# A helical minibinder at the cysteine motif of a glutaredoxin

A cysteine, the first in the motif CPYC, sat in a loop at the binding site on this glutaredoxin from Negativicutes. Proline and tyrosine followed it, and acidic and aromatic loops lay nearby. The binder was a helical protein of 87 residues.

Target sequence: MKNIKIFILHGCPYCHNAMKAWKELTAQEAYQGMTAEWIYEDEHPESAKGFDHYYCPSIFVDETKVYEAHPGDSYEVTAEKVREALNLAR

Starting binder: SWKKYIKKVEELLEEFKKLEGDKETQYKRMLEIHEEILEIEQEALELVKDDPEEEKEVRQYFKEAIIRLYAEAFAKLGSFPEKLLNQ

Predicted starting complex, target first:
């Protein structure tokens, strides 16, 4: 199983969409027991070293960027990308 | 140049730093400032749309500004109020 890293900010609505999608998807049997490293970039900005992104949430499987949020991204866009990351990592 | 927008963004960051009031009210204003900064970024990106080097400078500055906003909020207020996530 590959590592999933998700860079977030406390209270960011786009990040909340990713967290909600993760909770809903990992409740499914196909993704049960999968985990991610949730990295609060506002607490630890140095933690993003080596992970090229401008926006949060950003989702990496190992070192490959799967998703980077853009202004206006819907919950559905984010949820599809979270599912993609889960599929790539399993 | 796009750098004319830096003053506007820095004023928003300073407004939040000086903001007083309860945690929920301050976090609500922080979220509004986040969106205002993103809107300013879109204006800056339009000015530099034909210059990839300047586009990178814009995106990097605005990334750092957003992180500073959220870091200030966390240091100032602690954890985000969950009830705001459901509004």

Structures and effects alike were computed, not measured, and came from a model that predicted each complex and rated its interface. Each design was compared with the parent, the best sequence up to that point. Residues are the binder's unless marked as the target's; both chains had an E41.

## The cysteine loop and the target's H53–Y55 loop

Y70F removed the hydroxyl from a helix 3 tyrosine that lay against target L9, H10, C12 and D42. The modelled interaction got weaker. The ring left target H10 and D42 for G11 and P13, the binder shifted, and R59 lost its hydrogen bond to target Y55. The hydroxyl may have oriented the ring toward the site's polar edge.

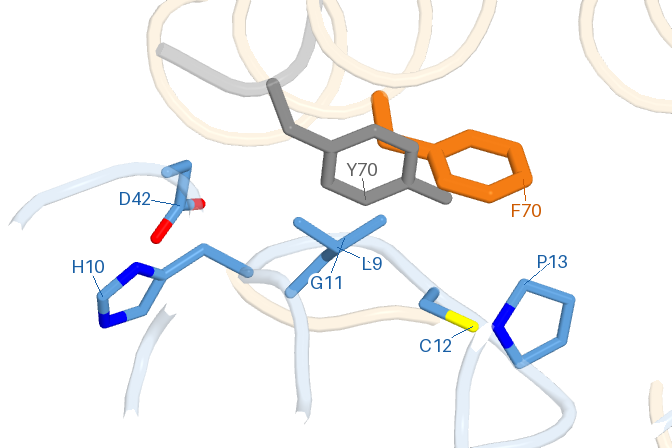
Y70F near target L9, C12, P13 and D42, with the old side chain gray, the new one orange and target residues blue. Each close-up shows one of several predicted models, with close polar atoms joined by dashes; only those that persist from model to model count as bonds in the text.

K63L replaced a helix 3 lysine that formed a salt bridge with target E41, hydrogen-bonded to the backbone of target H53 and rested on target Y54. It was predicted to diminish binding sharply. The model found no reliable placement for the binder, probably because leucine could supply neither the charge nor the hydrogen bond.

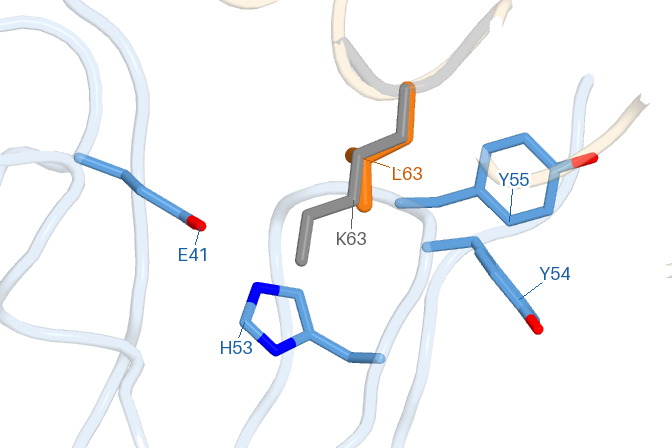
K63L laid onto the parent's pose, beside target E41, H53, Y54 and Y55.

L31M/E41F/R59I changed a leucine touching target P13 and the glutamate and arginine that hydrogen-bonded to target Y55. The calculation strongly disfavored it, and the pose became uncertain. Leaving the tyrosine without these polar partners was a plausible cause, though the mutations were not separated.

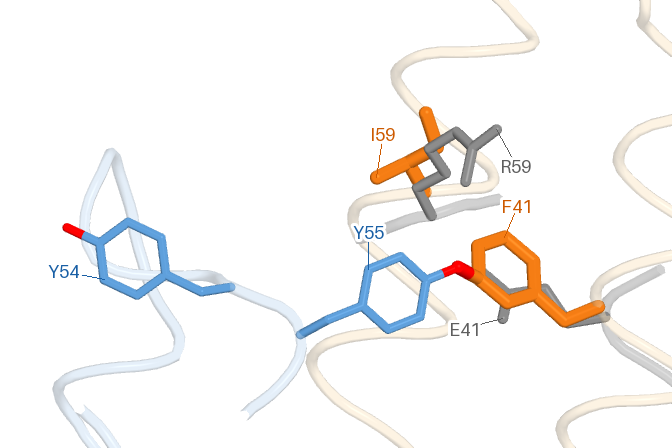
E41F and R59I beside target Y54 and Y55.

In E35M/Q60V/A71Y, the first two original residues only grazed target Y14 and Y54, respectively, while A71 sat against target D42. This design underperformed in silico. Y71 reached target P45 instead, M35 made no lasting contact, and V60 stayed peripheral. The larger ring may have fitted poorly beside the aspartate.

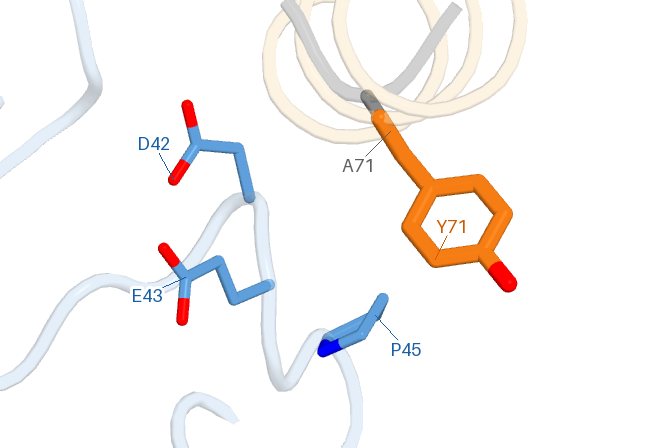
A71Y with target D42, E43 and P45.

M30E/E35D/K63A altered residues at the fringes of target H10 and Y14, along with the salt-bridging lysine. Predicted binding fell. In a different pose, E30 hydrogen-bonded to target H16, and D35 paired with target K20 but approached the like charge of target E24. A63 lost contact, and the new pairings apparently did not make up for the lysine.

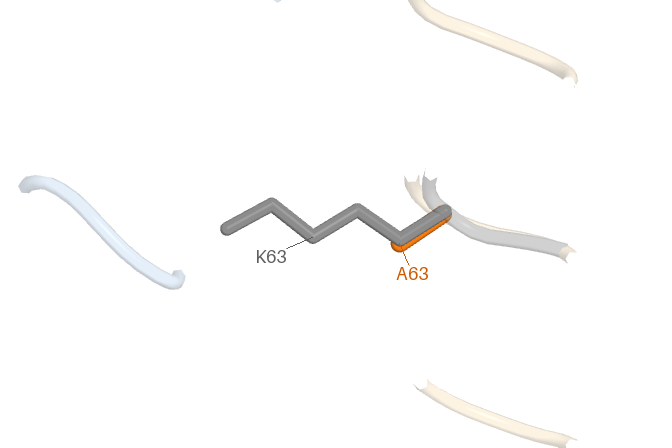
K63A, with the parent laid onto the new pose and no target residue near enough to draw.

## Around target H10, G11, D42 and E43

A71R/F74Y/S79D changed the alanine against target D42, a phenylalanine against target H10 and E43, and a helix 4 serine outside the interface. The modelled interaction got much stronger, and this design became the parent. R71 hydrogen-bonded to the backbone of target D42, Y74 kept the old ring's partners, and D79 made no contact. Y27 gained a hydrogen bond to the backbone of target G11, while F80 left that glycine and Y70 left target H10. Arginine plausibly suited this acidic loop, but no mutation could be credited alone.

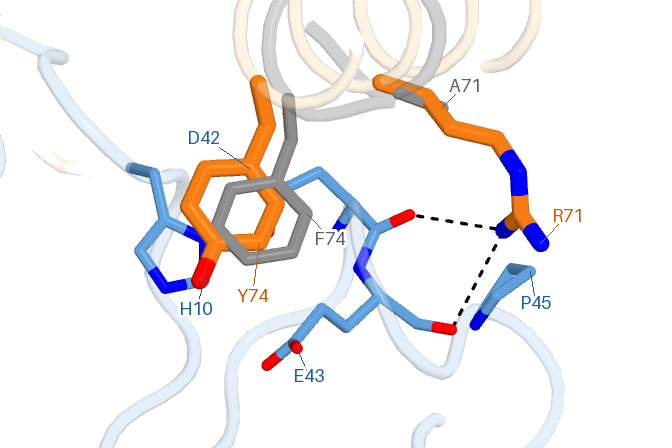
F74Y and A71R with target H10, D42, E43 and P45.

L38I/E41L/K63G replaced the leucine on target P71, the glutamate bonded to target Y55, and the lysine paired with target E41. It fell far behind the new parent in silico. I38 added contact with target Y14 and L41 still touched target Y55, but G63 only skimmed the target, and Y27 and R59 lost their hydrogen bonds. Nonpolar contact seemed a poor substitute for the polar network.

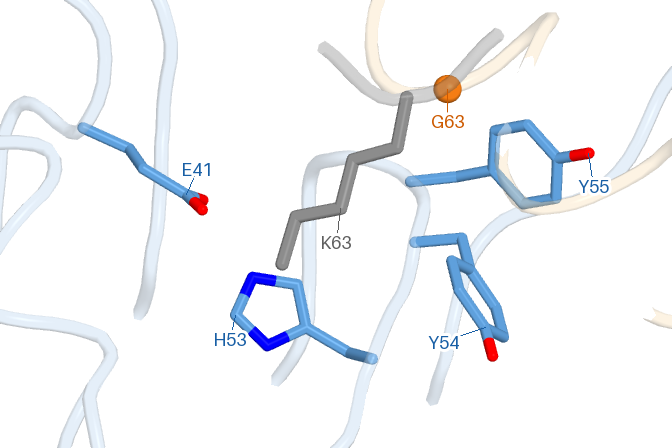
K63G beside target E41, H53, Y54 and Y55.

Y27W/Y74E/E82K involved the tyrosine bonded to target G11, the tyrosine against target H10 and E43, and a glutamate touching target H10. A large drop in binding was predicted. W27 and K82 were disengaged, and E74 put a negative charge near target D42 and E43. Repulsion probably added to the cost of the lost contacts.

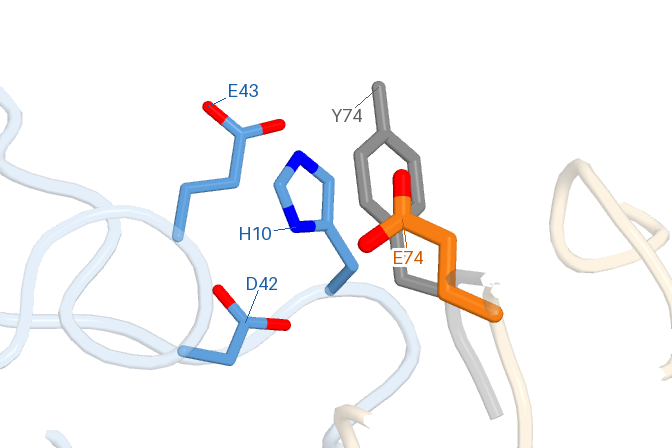
Y74E with target H10, D42 and E43.

Y27S shortened only the helix 2 tyrosine that touched target G11 and bonded to its backbone. The calculation disfavored it. Serine kept a hydroxyl but evidently lacked the reach, and F80 moved against the glycine. L85 also lost contact with target G11 and its backbone hydrogen bond to target H16.

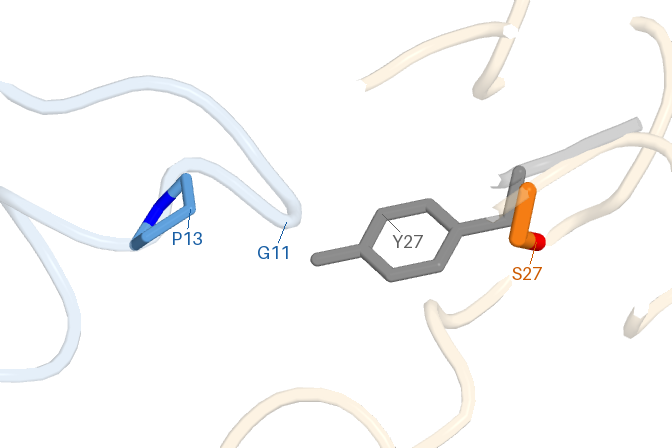
Y27S near target G11 and P13.

E36L/Q60E/Y74H changed a residue away from the target, one at the edge of target Y54, and the ring against target H10 and E43. The modelled interaction weakened. L36 and E60 remained as uninvolved as their predecessors, whereas H74 lost the tyrosine's contacts, suggesting that this position needed a larger ring.

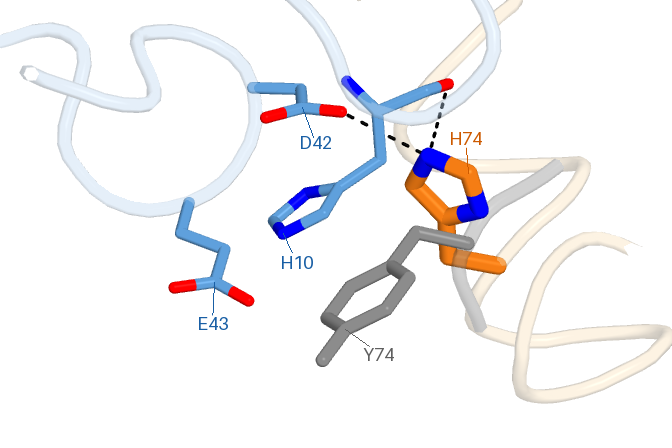
Y74H near target H10, D42 and E43.

## From target P71 and Y55 across to the cysteine motif

L38Q/E41Q/L85E altered the residues on target P71 and Y55, plus a helix 4 leucine that touched target G11 and H16 and bonded to the histidine through its backbone. It was predicted to diminish binding. Q38 still met the proline and Q41 kept the hydrogen bond, but E85 disengaged, L84 took over at target H16, and E35 lost a hydrogen bond to target Y14. A carboxylate may have been ill suited to the leucine's niche.

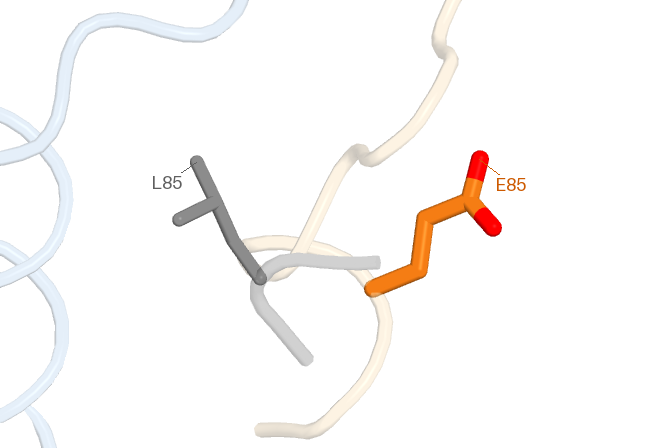
L85E, with the parent laid onto the new pose and no target residue within drawing range.

Y70F was tried again, now in a parent whose tyrosine rested on target L9 and C12. The calculation was strongly against it. The ring again spread onto target G11 and P13 and the binder moved, breaking the hydrogen bonds from Y27 to target G11 and from E35 to target Y14. The repeated shift suggested that the hydroxyl helped set the pose.

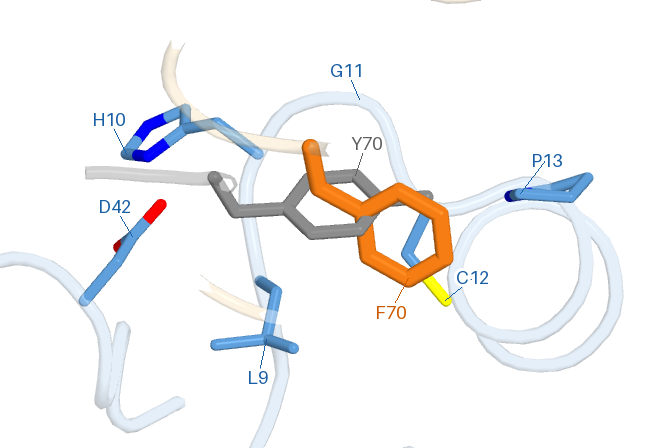
Y70F among target L9, H10, G11, C12, P13 and D42.

L38I/Y70I/E82K replaced side chains touching, in turn, target P71, target L9 and C12, and target H10. It underperformed badly in silico, and no dependable pose emerged. Losing the ring at position 70 may have contributed, although both other mutations had also appeared in strongly disfavored designs.

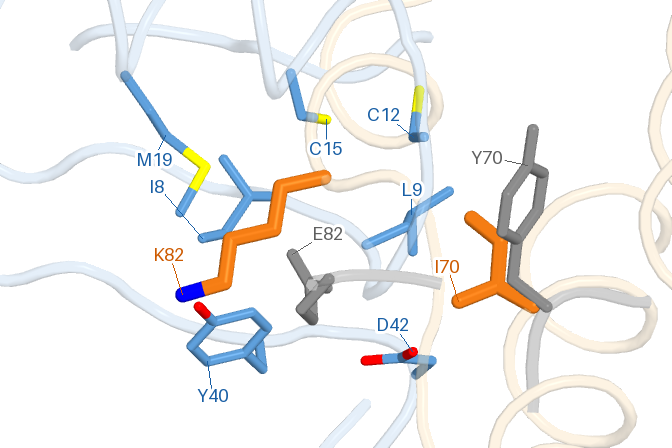
Y70I and E82K laid onto the parent's pose, near target L9, C12, C15, M19 and D42.

I67Q/L85K/N86Y changed an isoleucine against target E41, the leucine on target G11 and H16, and an asparagine just brushing that histidine. The modelled interaction got far weaker. Q67 moved to target L9 and K85 to target K20, while Y86 met target P13 and Y14 and made a backbone hydrogen bond to target N17. These gains apparently could not offset the loss of the bonds from E35 to target Y14 and R59 to target Y55.

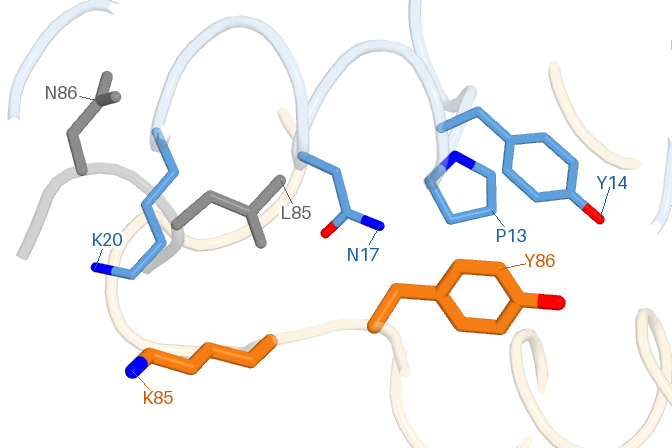
L85K and N86Y, with the parent laid onto the new pose, near target P13, Y14, N17 and K20.

L31I moved the branch point of the helix 2 side chain resting on target P13. Predicted binding declined. Isoleucine still touched the proline, but L85 lost its backbone bond to target H16. The local contacts offered no clear explanation.

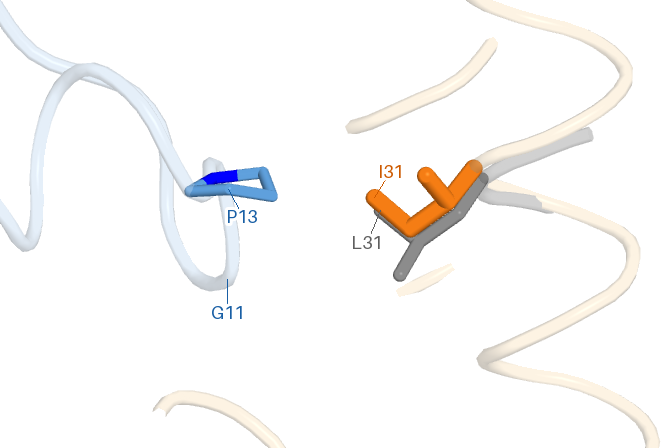
L31I beside target G11 and P13.

K63Y put an aromatic ring in place of the lysine that engaged target E41, H53 and Y54. The design underperformed its parent in silico. Y63 hydrogen-bonded to target E41 and H53 and lay against target H53 and Y54, but the salt bridge was gone and Y27 left target G11. Together with K63L, this suggested that hydrogen bonding helped here but did not replace the positive charge.

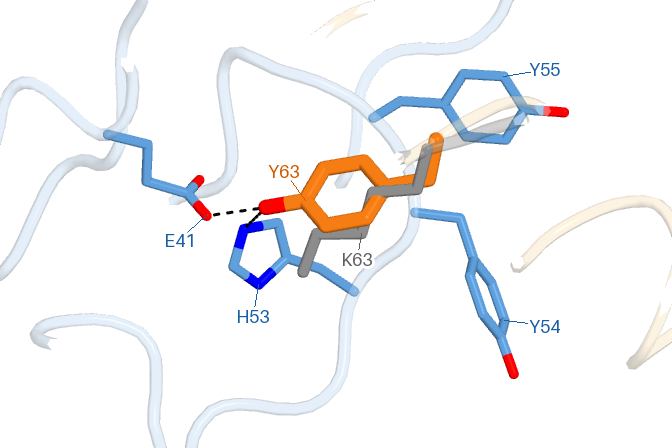
K63Y with target E41, H53, Y54 and Y55.

## Helix 4 and target H16

L85H exchanged the leucine on target G11 and H16 for histidine. Predicted binding was essentially unchanged, and the parent was kept. H85 lay against target P13 and H16 without the backbone hydrogen bond, so a ring of similar bulk seemed able to fill the space.

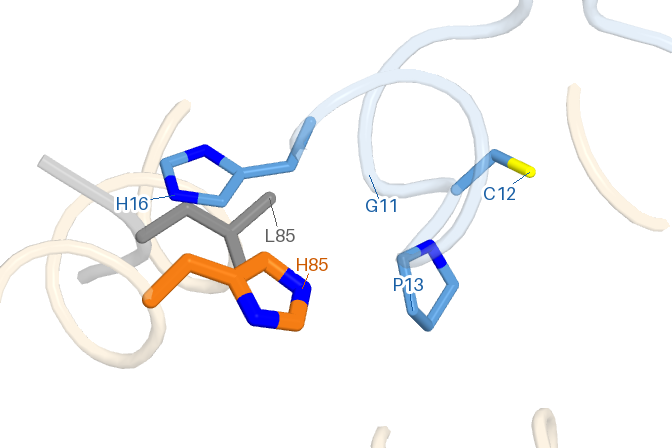
L85H with target G11, C12, P13 and H16.

L84V shortened a helix 4 residue that had no persistent contact with the target. It was predicted to boost binding and was carried into the parent. Valine made no contact either, so any benefit was presumably indirect. Neighboring L85 now also touched target P13, but the cause remained unclear.

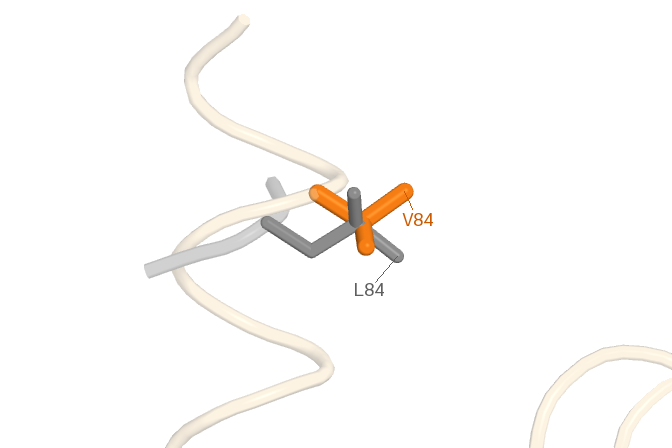
L84V, with no target residue close enough to be drawn.

E35Q/K56I/L85A changed the glutamate bonded to target Y14, a lysine at the margin of target Y54, and the leucine covering target G11, P13 and H16. The calculation heavily disfavored it. Q35 lost the hydrogen bond, I56 stayed marginal, and A85 scarcely reached target H16. Either the weaker acceptor or the smaller side chain could have been responsible.

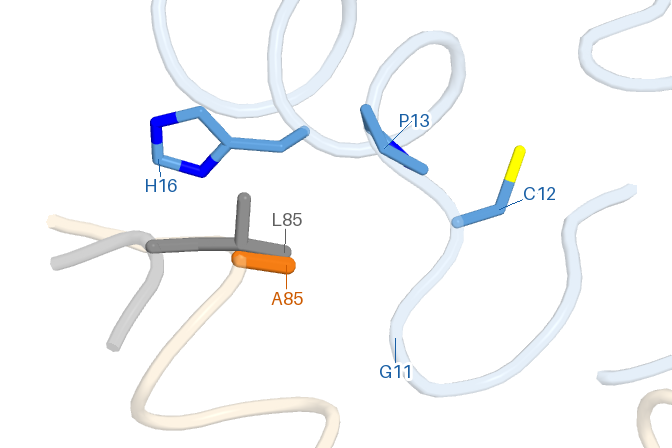
L85A near target G11, C12, P13 and H16.

## The whole interface

The best design carried A71R/F74Y/S79D/L84V. It far outperformed the start in silico, and its interface was modelled with confidence.

Final binder: SWKKYIKKVEELLEEFKKLEGDKETQYKRMLEIHEEILEIEQEALELVKDDPEEEKEVRQYFKEAIIRLYREAYAKLGDFPEKVLNQ

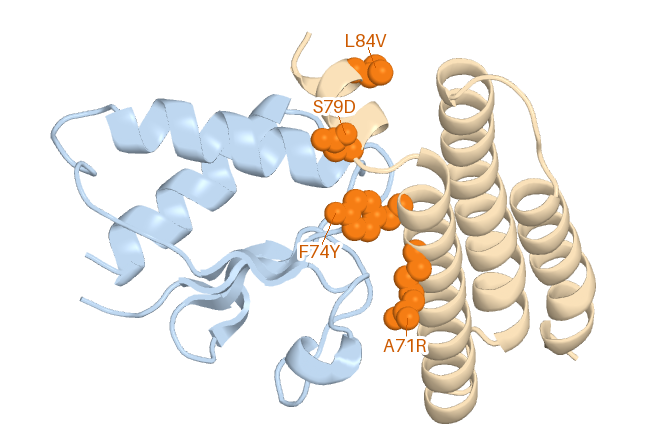
The final complex, with the target pale blue, the binder pale orange and side chains that differ from the start shown as orange spheres.

Around the cysteine, the predictions favored tyrosine at 70 against target L9 and C12, tyrosine at 27 reaching the backbone of target G11, and leucine at 31 on target P13. Position 85 accepted leucine or histidine against target P13 and H16. H34 and E35 at target Y14, L38 on target P71 and I67 on target E41 extended the interface, though none was tested alone.

At the aromatic loop, the predictions favored lysine at 63 for target E41 and the H53 backbone, with the binder's E41 and R59 retained as hydrogen-bond partners for target Y55. Beside target D42 and E43, they favored arginine at 71 and tyrosine at 74, which arrived together with D79. Valine was preferred to leucine at 84 despite making no contact.

The calculations argued against removing the charge at 63 or the hydroxyl at 70, shortening Y27, or putting isoleucine at 31. Combined mutations gave less direct warnings against an acid at 74, a small or charged side chain at 85, and nonpolar replacements for the partners of target Y55.